# Nanobody variants against a DUF6894 domain protein

The target is a DUF6894 domain-containing protein from the Rhizobium/Agrobacterium group.

Target sequence: MPSYYFHVRSSGLRYDDKEGSELKNNDAALSEAEMSAREVSADRLRRGLPNDEALFEVQDASGSLVGTVPFPRMSG

Starting nanobody, numbered sequentially along the chain: QVQLVETGGGLVQAGGSLRLSCAASGSTEIIFTAGWFRQAPGKEREFVATIDLILGRLYYADSVKGRFTISRDNGKNMVYLQMHSLKPEDTAIYYCAAVRGLDAREVSEFDYWGQGTQVTVSS

The predicted pose of the binder on its target:
Amino acid sequence: MPSYYFHVRSSGLRYDDKEGSELKNNDAALSEAEMSAREVSADRLRRGLPNDEALFEVQDASGSLVGTVPFPRMSG
Amino acid sequence: QVQLVETGGGLVQAGGSLRLSCAASGSTEIIFTAGWFRQAPGKEREFVATIDLILGRLYYADSVKGRFTISRDNGKNMVYLQMHSLKPEDTAIYYCAAVRGLDAREVSEFDYWGQGTQVTVSS
């Protein structure tokens, strides 16, 4: 299965995913990023923390951008 | 800024079990990785287990695989280390650590540290 890298951009900095994940295709990688981002935002909402304007920059093994996935704003 | 507090350490017989807890407070920034390190007398602090809080990935030192389990509590800022089949060589001060960095496993990669909790395994 192809490898995908889930780099995080937060507070003007990029945090590299050096390990990567093996996923079926681009759509699976974007779905994984969306689910992870939603879980982070939901956990922060449950803890009463402010929204972080973070996002994933999802790349394939060649370093090509597959897509960007924002961490969603969740209001209580 | 971030404060980490460990609980659950103690004295236990070889073959026994303990559960360590780490509570985090103080920061509003996303923490990407949290985990556990340990230091035995006269030795350097070493990696035990870490969890990527963003991607859900788990990492274990070879010496604890199959015996220790790291986990987290959704909706609470808590990370756990469940220890089974404890051996005298597991005796150490266990430290909780955290960082804004993905897939971290080295002592030098972590910015936030707790004060530590003693685990003593008697034969």
């Amino acid at each position: 299965m192809p490898s995908y890298y889930f780099h995080v951009r937060s507070s003007g900095l990029r945090y590299d995913d050096k390990e990567g994940s093996e996923l079926k295709n681009n759509d699976a990688a974007l779905s994984e990023a969306e689910m992870s981002a939603r879980e982070v935002s939901a956990d922060r909402l449950r803890r009463g923390l402010p929204n972080d304007e973070a996002l994933f920059e999802v790349q394939d093994a060649s370093g090509s951008l597959v897509g960007t996935v924002p961490f969603p704003r969740m209001s209580g | 800024q971030v404060q980490l507090v460990e609980t659950g350490g103690g004295l236990v017989q070889a073959g026994g079990s303990l559960r360590l807890s780490c509570a985090a407070s103080g920061s509003t920034e996303i923490i990407f990785t949290a985990g556990w390190f340990r230091q035995a007398p006269g030795k350097e602090r070493e990696f035990v287990a870490t969890i990527d809080l963003i991607l859900g990935r788990l990492y274990y030192a070879d010496s604890v695989k199959g015996r220790f389990t790291i986990s987290r509590d959704n909706g609470k800022n808590m990370v756990y280390l469940q220890m089974h089949s404890l051996k005298p060589e597991d005796t150490a001060i266990y430290y909780c650590a955290a960082v804004r960095g993905l897939d971290a496993r080295e002592v030098s990669e972590f910015d936030y540290w707790g004060q530590g909790t003693q685990v003593t395994v008697s034969s």

All structures and binding outcomes here are computed, not measured.

Variant 1. With tryptophan in place of Ile54 in CDR2, the binder's predicted affinity moves sharply downward. Isoleucine rests against the target's helical Val40 and strand residue Phe56. Tryptophan keeps Val40 and reaches the target's Val8 and Phe71, but leaves Phe56, while the binder's Phe32 loses Val8. The indole is probably too bulky for this hydrophobic site.

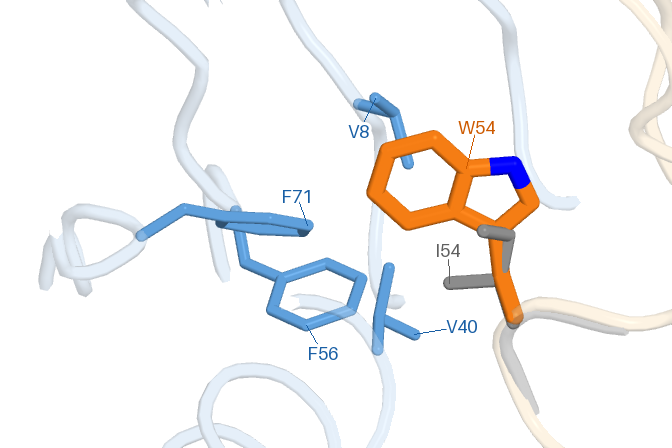
Tryptophan (orange) in place of Ile54 (gray), with the target's Val8, Val40, Phe56 and Phe71 (blue). Dashes in these pictures mark polar contacts in a single prediction; the discussion ignores those that don't recur across predictions.

Variant 2. Aspartate in place of Thr28 and methionine in place of Ile30, both in CDR1, make predicted binding stronger. Position 28 keeps its backbone hydrogen bond to the target's Arg44 and its contact with Pro50; position 30 still lies against the target's Arg44, Asp52 and Phe71. The binder's Leu102 loses the target's Tyr15 and Asp16. These contacts do not explain the gain, and neither change can be credited alone. Both enter the parent sequence.

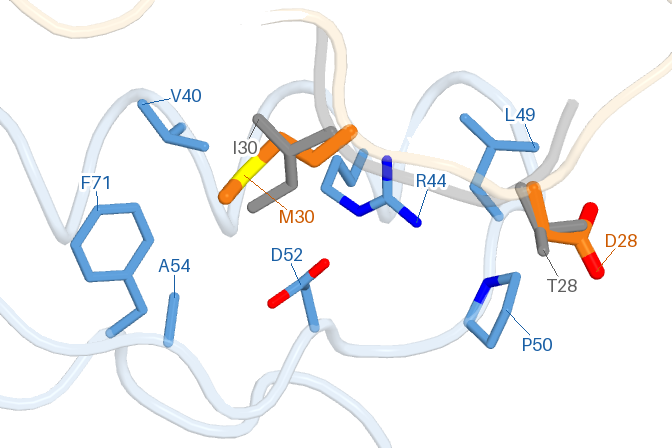
Aspartate in place of Thr28 and methionine in place of Ile30, near the target's Arg44, Pro50, Asp52 and Phe71.

Variant 3. In this model, alanine in place of Asp111 in CDR3 appears to leave the binder better at binding the target. Neither residue touches the target consistently, so the effect is probably indirect. The backbones of framework residues Asp73, Gly75 and Asn77 now hydrogen-bond to the target's Arg47, replacing Asn77's earlier contacts there and Gly75's bond to the target's Asp43. Ala111 joins the parent sequence.

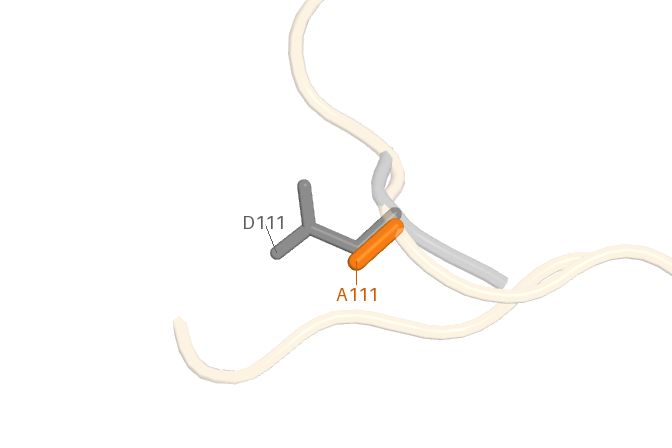
Alanine in place of Asp111, with no target residue close enough to draw.

Variant 4. With tyrosine in place of Ile54, predicted affinity drops steeply. The parent's isoleucine touches the target's Val40, Phe56 and Phe71. Tyrosine leaves both phenylalanines and lies along the target's helix, hydrogen-bonding to Asp43 and, through its backbone, to Ser36. The binder's Phe32 also shifts off the target's Tyr15. As with tryptophan, a large ring seems a poor fit, and the parent sequence stands.

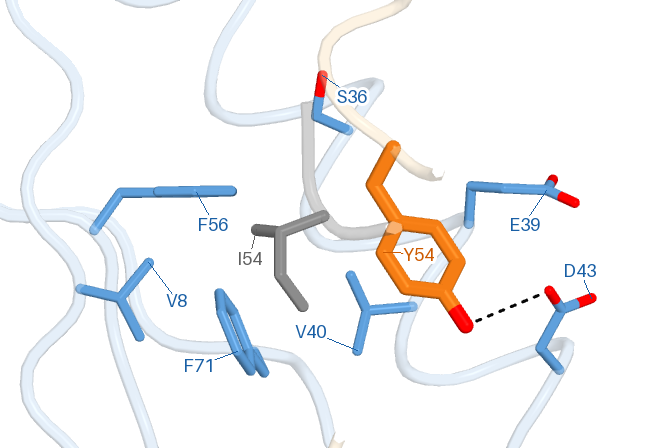
Tyrosine in place of Ile54, with the target's Ser36, Val40, Asp43, Phe56 and Phe71.

Variant 5. Aspartate in place of Met30 and asparagine in place of Arg57 in CDR2 make predicted binding much weaker, with no reliable bound arrangement. Arg57 normally forms a salt bridge with the target's Asp17 and hydrogen-bonds to Ser21 and the Gly20 backbone. Asparagine lacks that charge and reach, while aspartate puts a negative charge where methionine meets the target's Asp52 and Phe71. Either could be responsible.

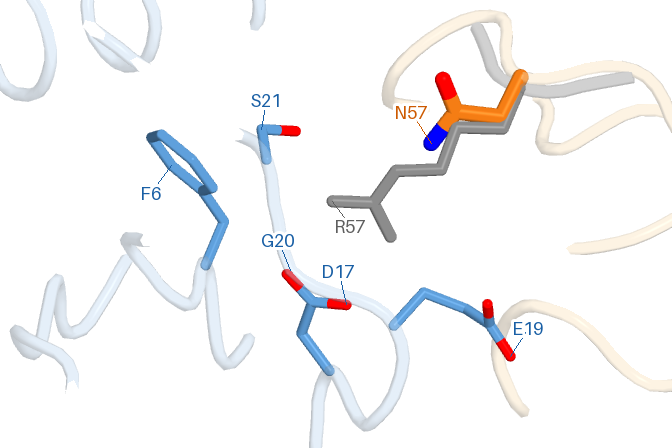
Asparagine in place of Arg57, laid onto the parent's pose beside the target's Asp17, Gly20 and Ser21.

Variant 6. In this model, asparagine in place of Glu29 in CDR1 appears to leave the binder far worse at binding. Glutamate only grazes the target's Arg44. Asn29 bonds to Arg44 through its backbone, touches the target's Leu49 and hydrogen-bonds to the Pro50 backbone. However, the binder's Asp28 loses Arg44 and Pro50, suggesting that the new contacts come from an unfavorable loop shift.

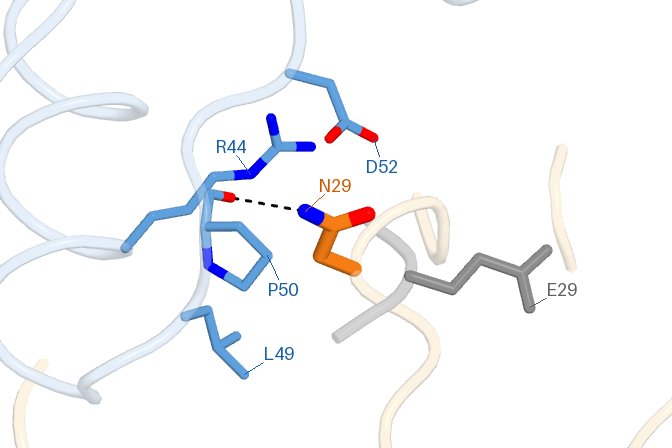
Asparagine in place of Glu29, with the target's Arg44, Leu49, Pro50 and Asp52.

Variant 7. With phenylalanine in place of Leu55 in CDR2, computed affinity falls a long way. The ring keeps leucine's contacts with the target's strand residues Phe6 and Phe56 and adds Ser36. But the binder's Ile54 loses the target's Val40, and the bonds from Asp73 and Gly75 to the target's Arg47 disappear. The ring may fit only by displacing its neighbor.

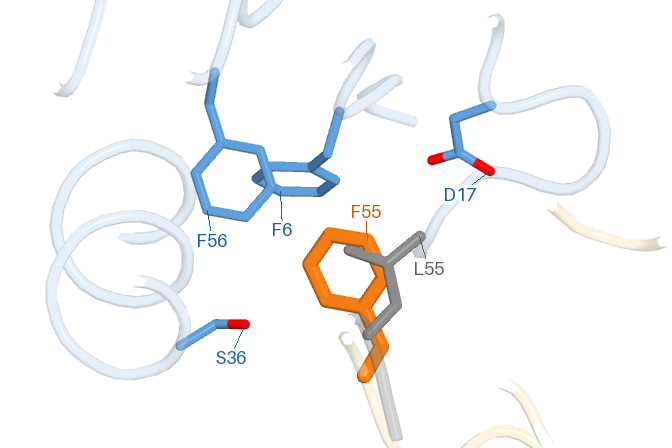
Phenylalanine in place of Leu55, with the target's Phe6, Ser36 and Phe56.

Variant 8. Valine in place of Phe32 in CDR1 and lysine in place of Tyr59 in CDR2 make predicted binding far weaker. Lysine adds a salt bridge to the target's Glu19, which tyrosine simply rests against. Valine loses phenylalanine's hold on the target's Val8 and Tyr15, and the binder's Met30 slips off the target's Arg44 and Asp52. Lost packing may outweigh the charge pair, though neither change is tested alone.

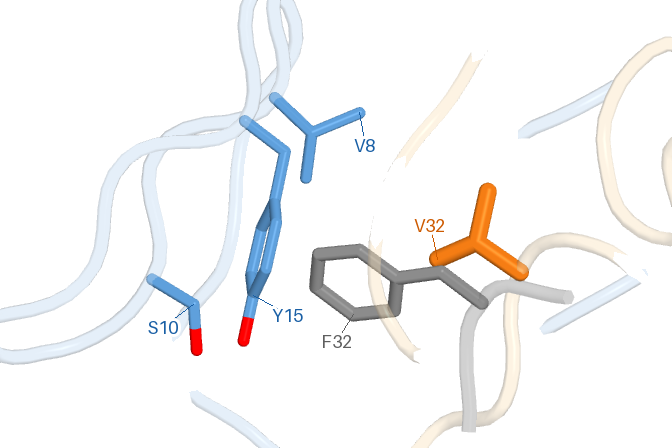
Valine in place of Phe32, with the target's Val8, Ser10 and Tyr15.

Variant 9. In this model, isoleucine in place of Arg100 and leucine in place of Gly101, both in CDR3, appear to leave the binder much worse at binding. Isoleucine still touches the target's Tyr15 but cannot make arginine's hydrogen bonds to Ser10 and Tyr15. Leucine, like glycine, only brushes that tyrosine. Both the missing bonds and reduced loop flexibility could contribute.

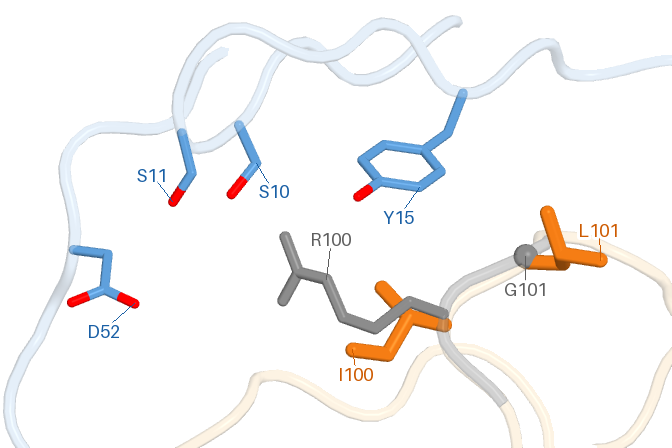
Isoleucine in place of Arg100 and leucine in place of Gly101, near the target's Ser10 and Tyr15.

Variant 10. With tyrosine in place of both Leu102 and Arg105 in CDR3, predicted affinity moves far downward. Tyr102 keeps the target's Val8 and Asp17, trades Tyr15 for Asp16, and hydrogen-bonds to the Phe6 backbone. Tyr105 makes no lasting contact, giving up arginine's salt bridge to the target's Glu19. That loss is a plausible cause, but the two changes cannot be separated.

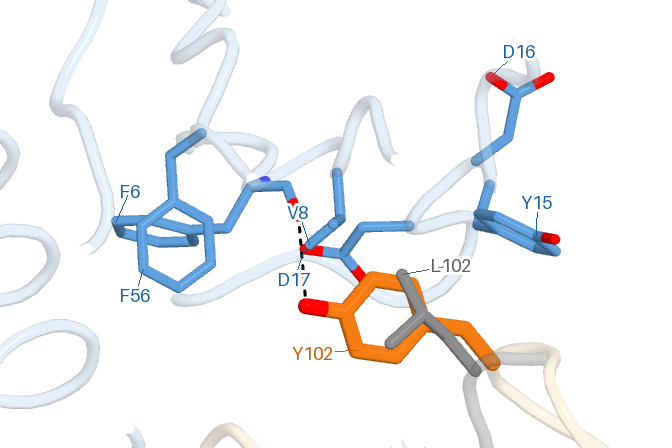
Tyrosine in place of Leu102, with the target's Phe6, Val8, Tyr15, Asp16 and Asp17.

Variant 11. Glutamate in place of Arg57 makes modelled binding much weaker, and the complex cannot be placed with confidence. The residue that paired with the target's Asp17 now carries the same charge, so repulsion from this acidic loop probably adds to the loss of arginine's bonds.

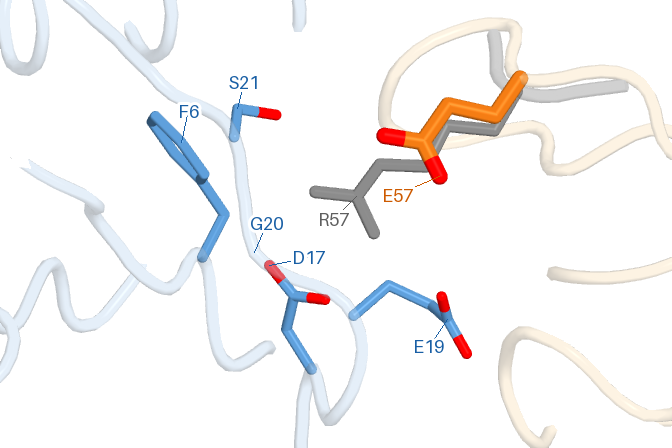
Glutamate in place of Arg57, laid onto the parent's pose beside the target's Asp17, Glu19, Gly20 and Ser21.

Variant 12. In this model, serine in place of Arg57 appears to leave the binder far worse at binding, again without a dependable pose. Serine is small and neutral, so repulsion cannot be the whole explanation at this position. The target's Asp17, Gly20 and Ser21 seem to need arginine's reach, charge and hydrogen-bond donors.

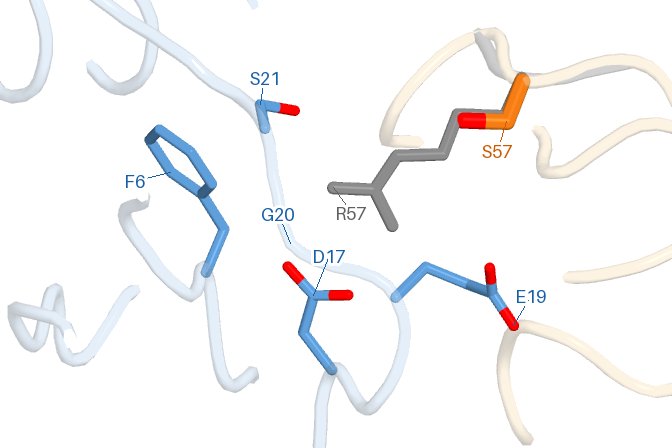
Serine in place of Arg57, laid onto the parent's pose beside the target's Asp17, Gly20 and Ser21.

Variant 13. With glutamine in place of Arg100, predicted affinity declines, though less steeply than in variant 9. Glutamine stays against the target's Tyr15 but, despite being polar, loses the hydrogen bonds to Ser10 and Tyr15. This single change suggests that those bonds matter and need arginine's longer side chain.

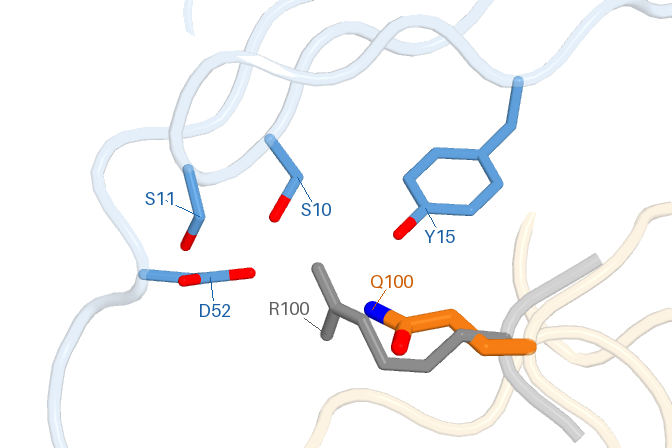
Glutamine in place of Arg100, with the target's Ser10, Ser11, Tyr15 and Asp52.

Variant 14. Histidine in place of Leu55 makes predicted binding far weaker. It still touches the target's Phe6, hydrogen-bonds to that residue's backbone and reaches Asp17, but abandons Phe56. The framework's backbone bonds to the target's Arg47 also go. A polar ring seems a poor substitute for leucine against the two phenylalanines.

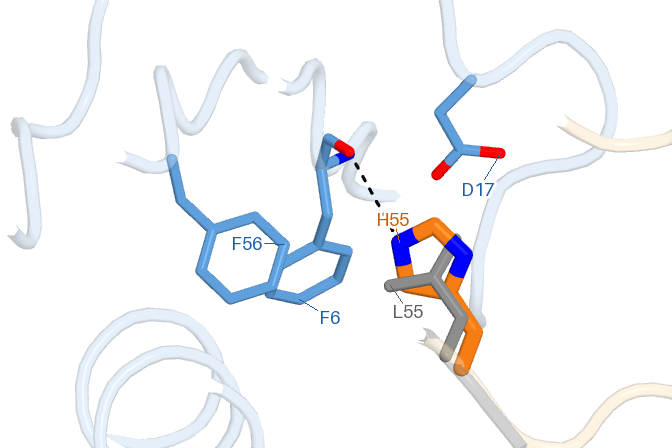
Histidine in place of Leu55, with the target's Phe6, Asp17 and Phe56.

Variant 15. In this model, glutamate in place of Leu55 appears to leave the binder much worse at binding, and no convincing complex emerges. A carboxylate here would face the target's hydrophobic Phe6 and Phe56, close to Asp17. Taken with phenylalanine and histidine, this suggests that the site selects for both leucine's shape and its nonpolar character.

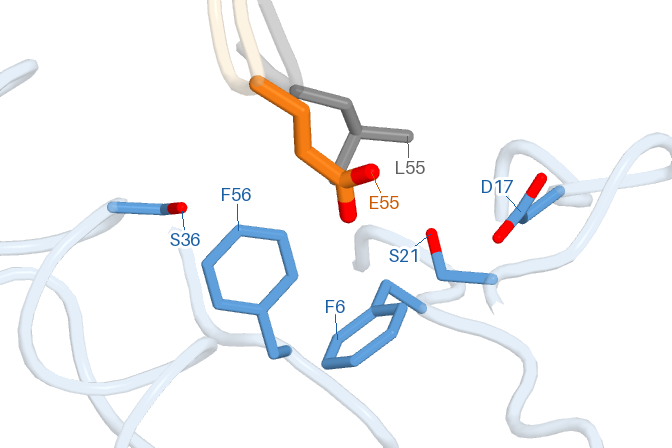
Glutamate in place of Leu55, laid onto the parent's pose beside the target's Phe6, Asp17 and Phe56.

Variant 16. With glycine in place of Phe32 and phenylalanine in place of Asp103 in CDR3, computed affinity falls sharply and the pose becomes uncertain. Glycine removes the ring that covers the target's Val8 and Tyr15. Asp103 touches the target's Glu19 and sits near the like-charged Asp17, but any relief from removing that charge does not rescue the pair. Variant 8 also loses Phe32, which points to that ring without isolating it.

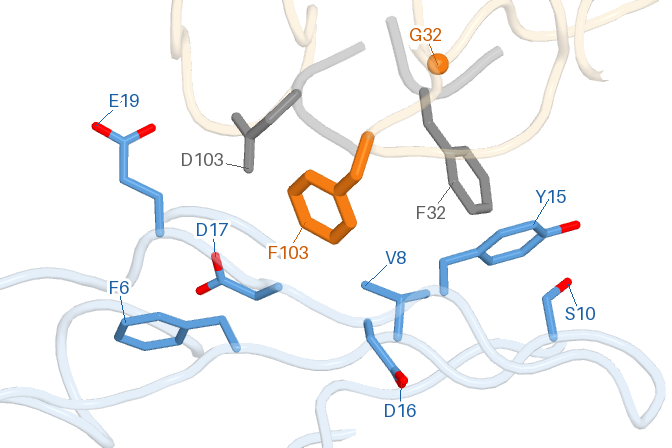
Glycine in place of Phe32 and phenylalanine in place of Asp103, near the target's Val8, Tyr15, Asp17 and Glu19.

Variant 17. Serine in place of Leu102 and glutamate in place of Asp103 make predicted binding much weaker, with no trustworthy pose. Serine gives up the nonpolar bulk that meets the target's Val8, Tyr15 and Asp17, while glutamate keeps a negative charge beside the target's acidic loop. Either or both may be at fault.

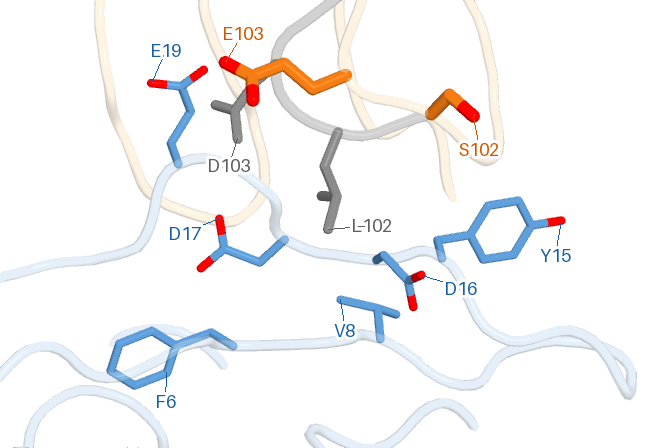
Serine in place of Leu102 and glutamate in place of Asp103, laid onto the parent's pose near the target's Val8, Tyr15, Asp17 and Glu19.

Variant 18. In this model, glycine in place of Glu29 appears to leave the binder far worse at binding. Glycine makes only glancing contact with the target's Arg44 and Asp52. As with asparagine, the binder's Asp28 loses the target's Arg44 and Pro50, so Glu29 may help position CDR1 despite scarcely touching the target itself.

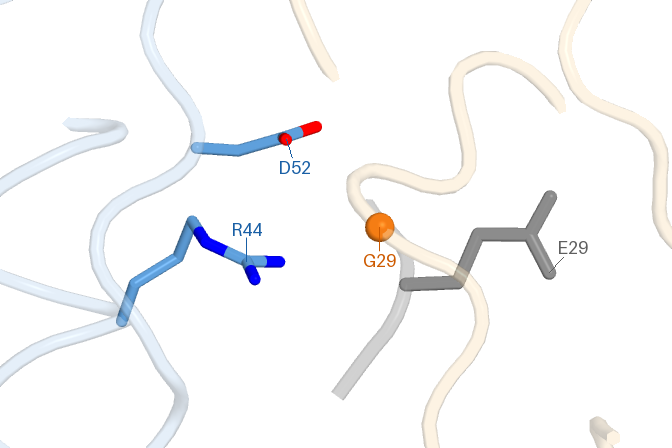
Glycine in place of Glu29, with the target's Arg44 and Asp52.

The best design is variant 3, which carries Asp28, Met30 and Ala111. It is predicted to bind better than the starting nanobody, with a confidently modelled interface.

Final sequence: QVQLVETGGGLVQAGGSLRLSCAASGSDEMIFTAGWFRQAPGKEREFVATIDLILGRLYYADSVKGRFTISRDNGKNMVYLQMHSLKPEDTAIYYCAAVRGLDAREVSEFAYWGQGTQVTVSS

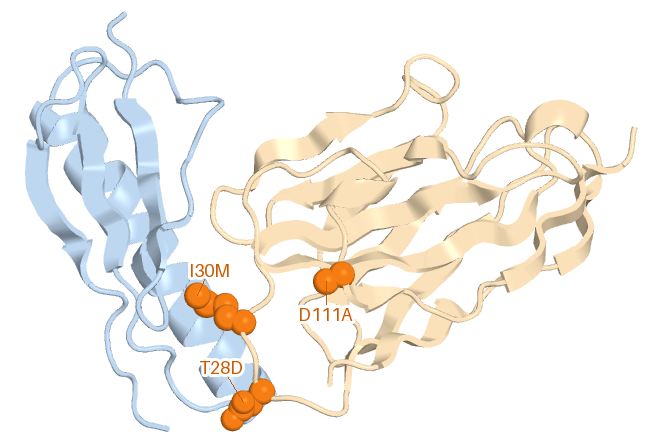
The final complex, with the target pale blue, the binder pale orange and side chains that differ from the start as orange spheres.

The predictions favor medium-sized aliphatic side chains on the target's hydrophobic patch: Ile54 against Val40, Phe56 and Phe71, and Leu55 against Phe6 and Phe56. They also favor Arg57 facing the target's Asp17, Gly20 and Ser21, and Arg100 bonding to its Ser10 and Tyr15. Evidence from paired changes, which is less certain, supports keeping Phe32 and Leu102 over the target's Val8 and Tyr15, and Arg105 beside its Glu19.

Around the target's helix, the favored design has Asp28 and Met30 against Arg44, with Glu29 retained between them. Framework residue Arg72 pairs with the target's Asp43, and the nearby backbone bonds to its Arg47. Away from the contact surface, alanine is preferred to aspartate at binder position 111.

The predictions argue against large aromatic rings at binder position 54, rings or a negative charge at 55, short or acidic residues at 57, and changes at 29 that dislodge Asp28. Added hydrogen bonds do not help here when they come at the expense of existing packing.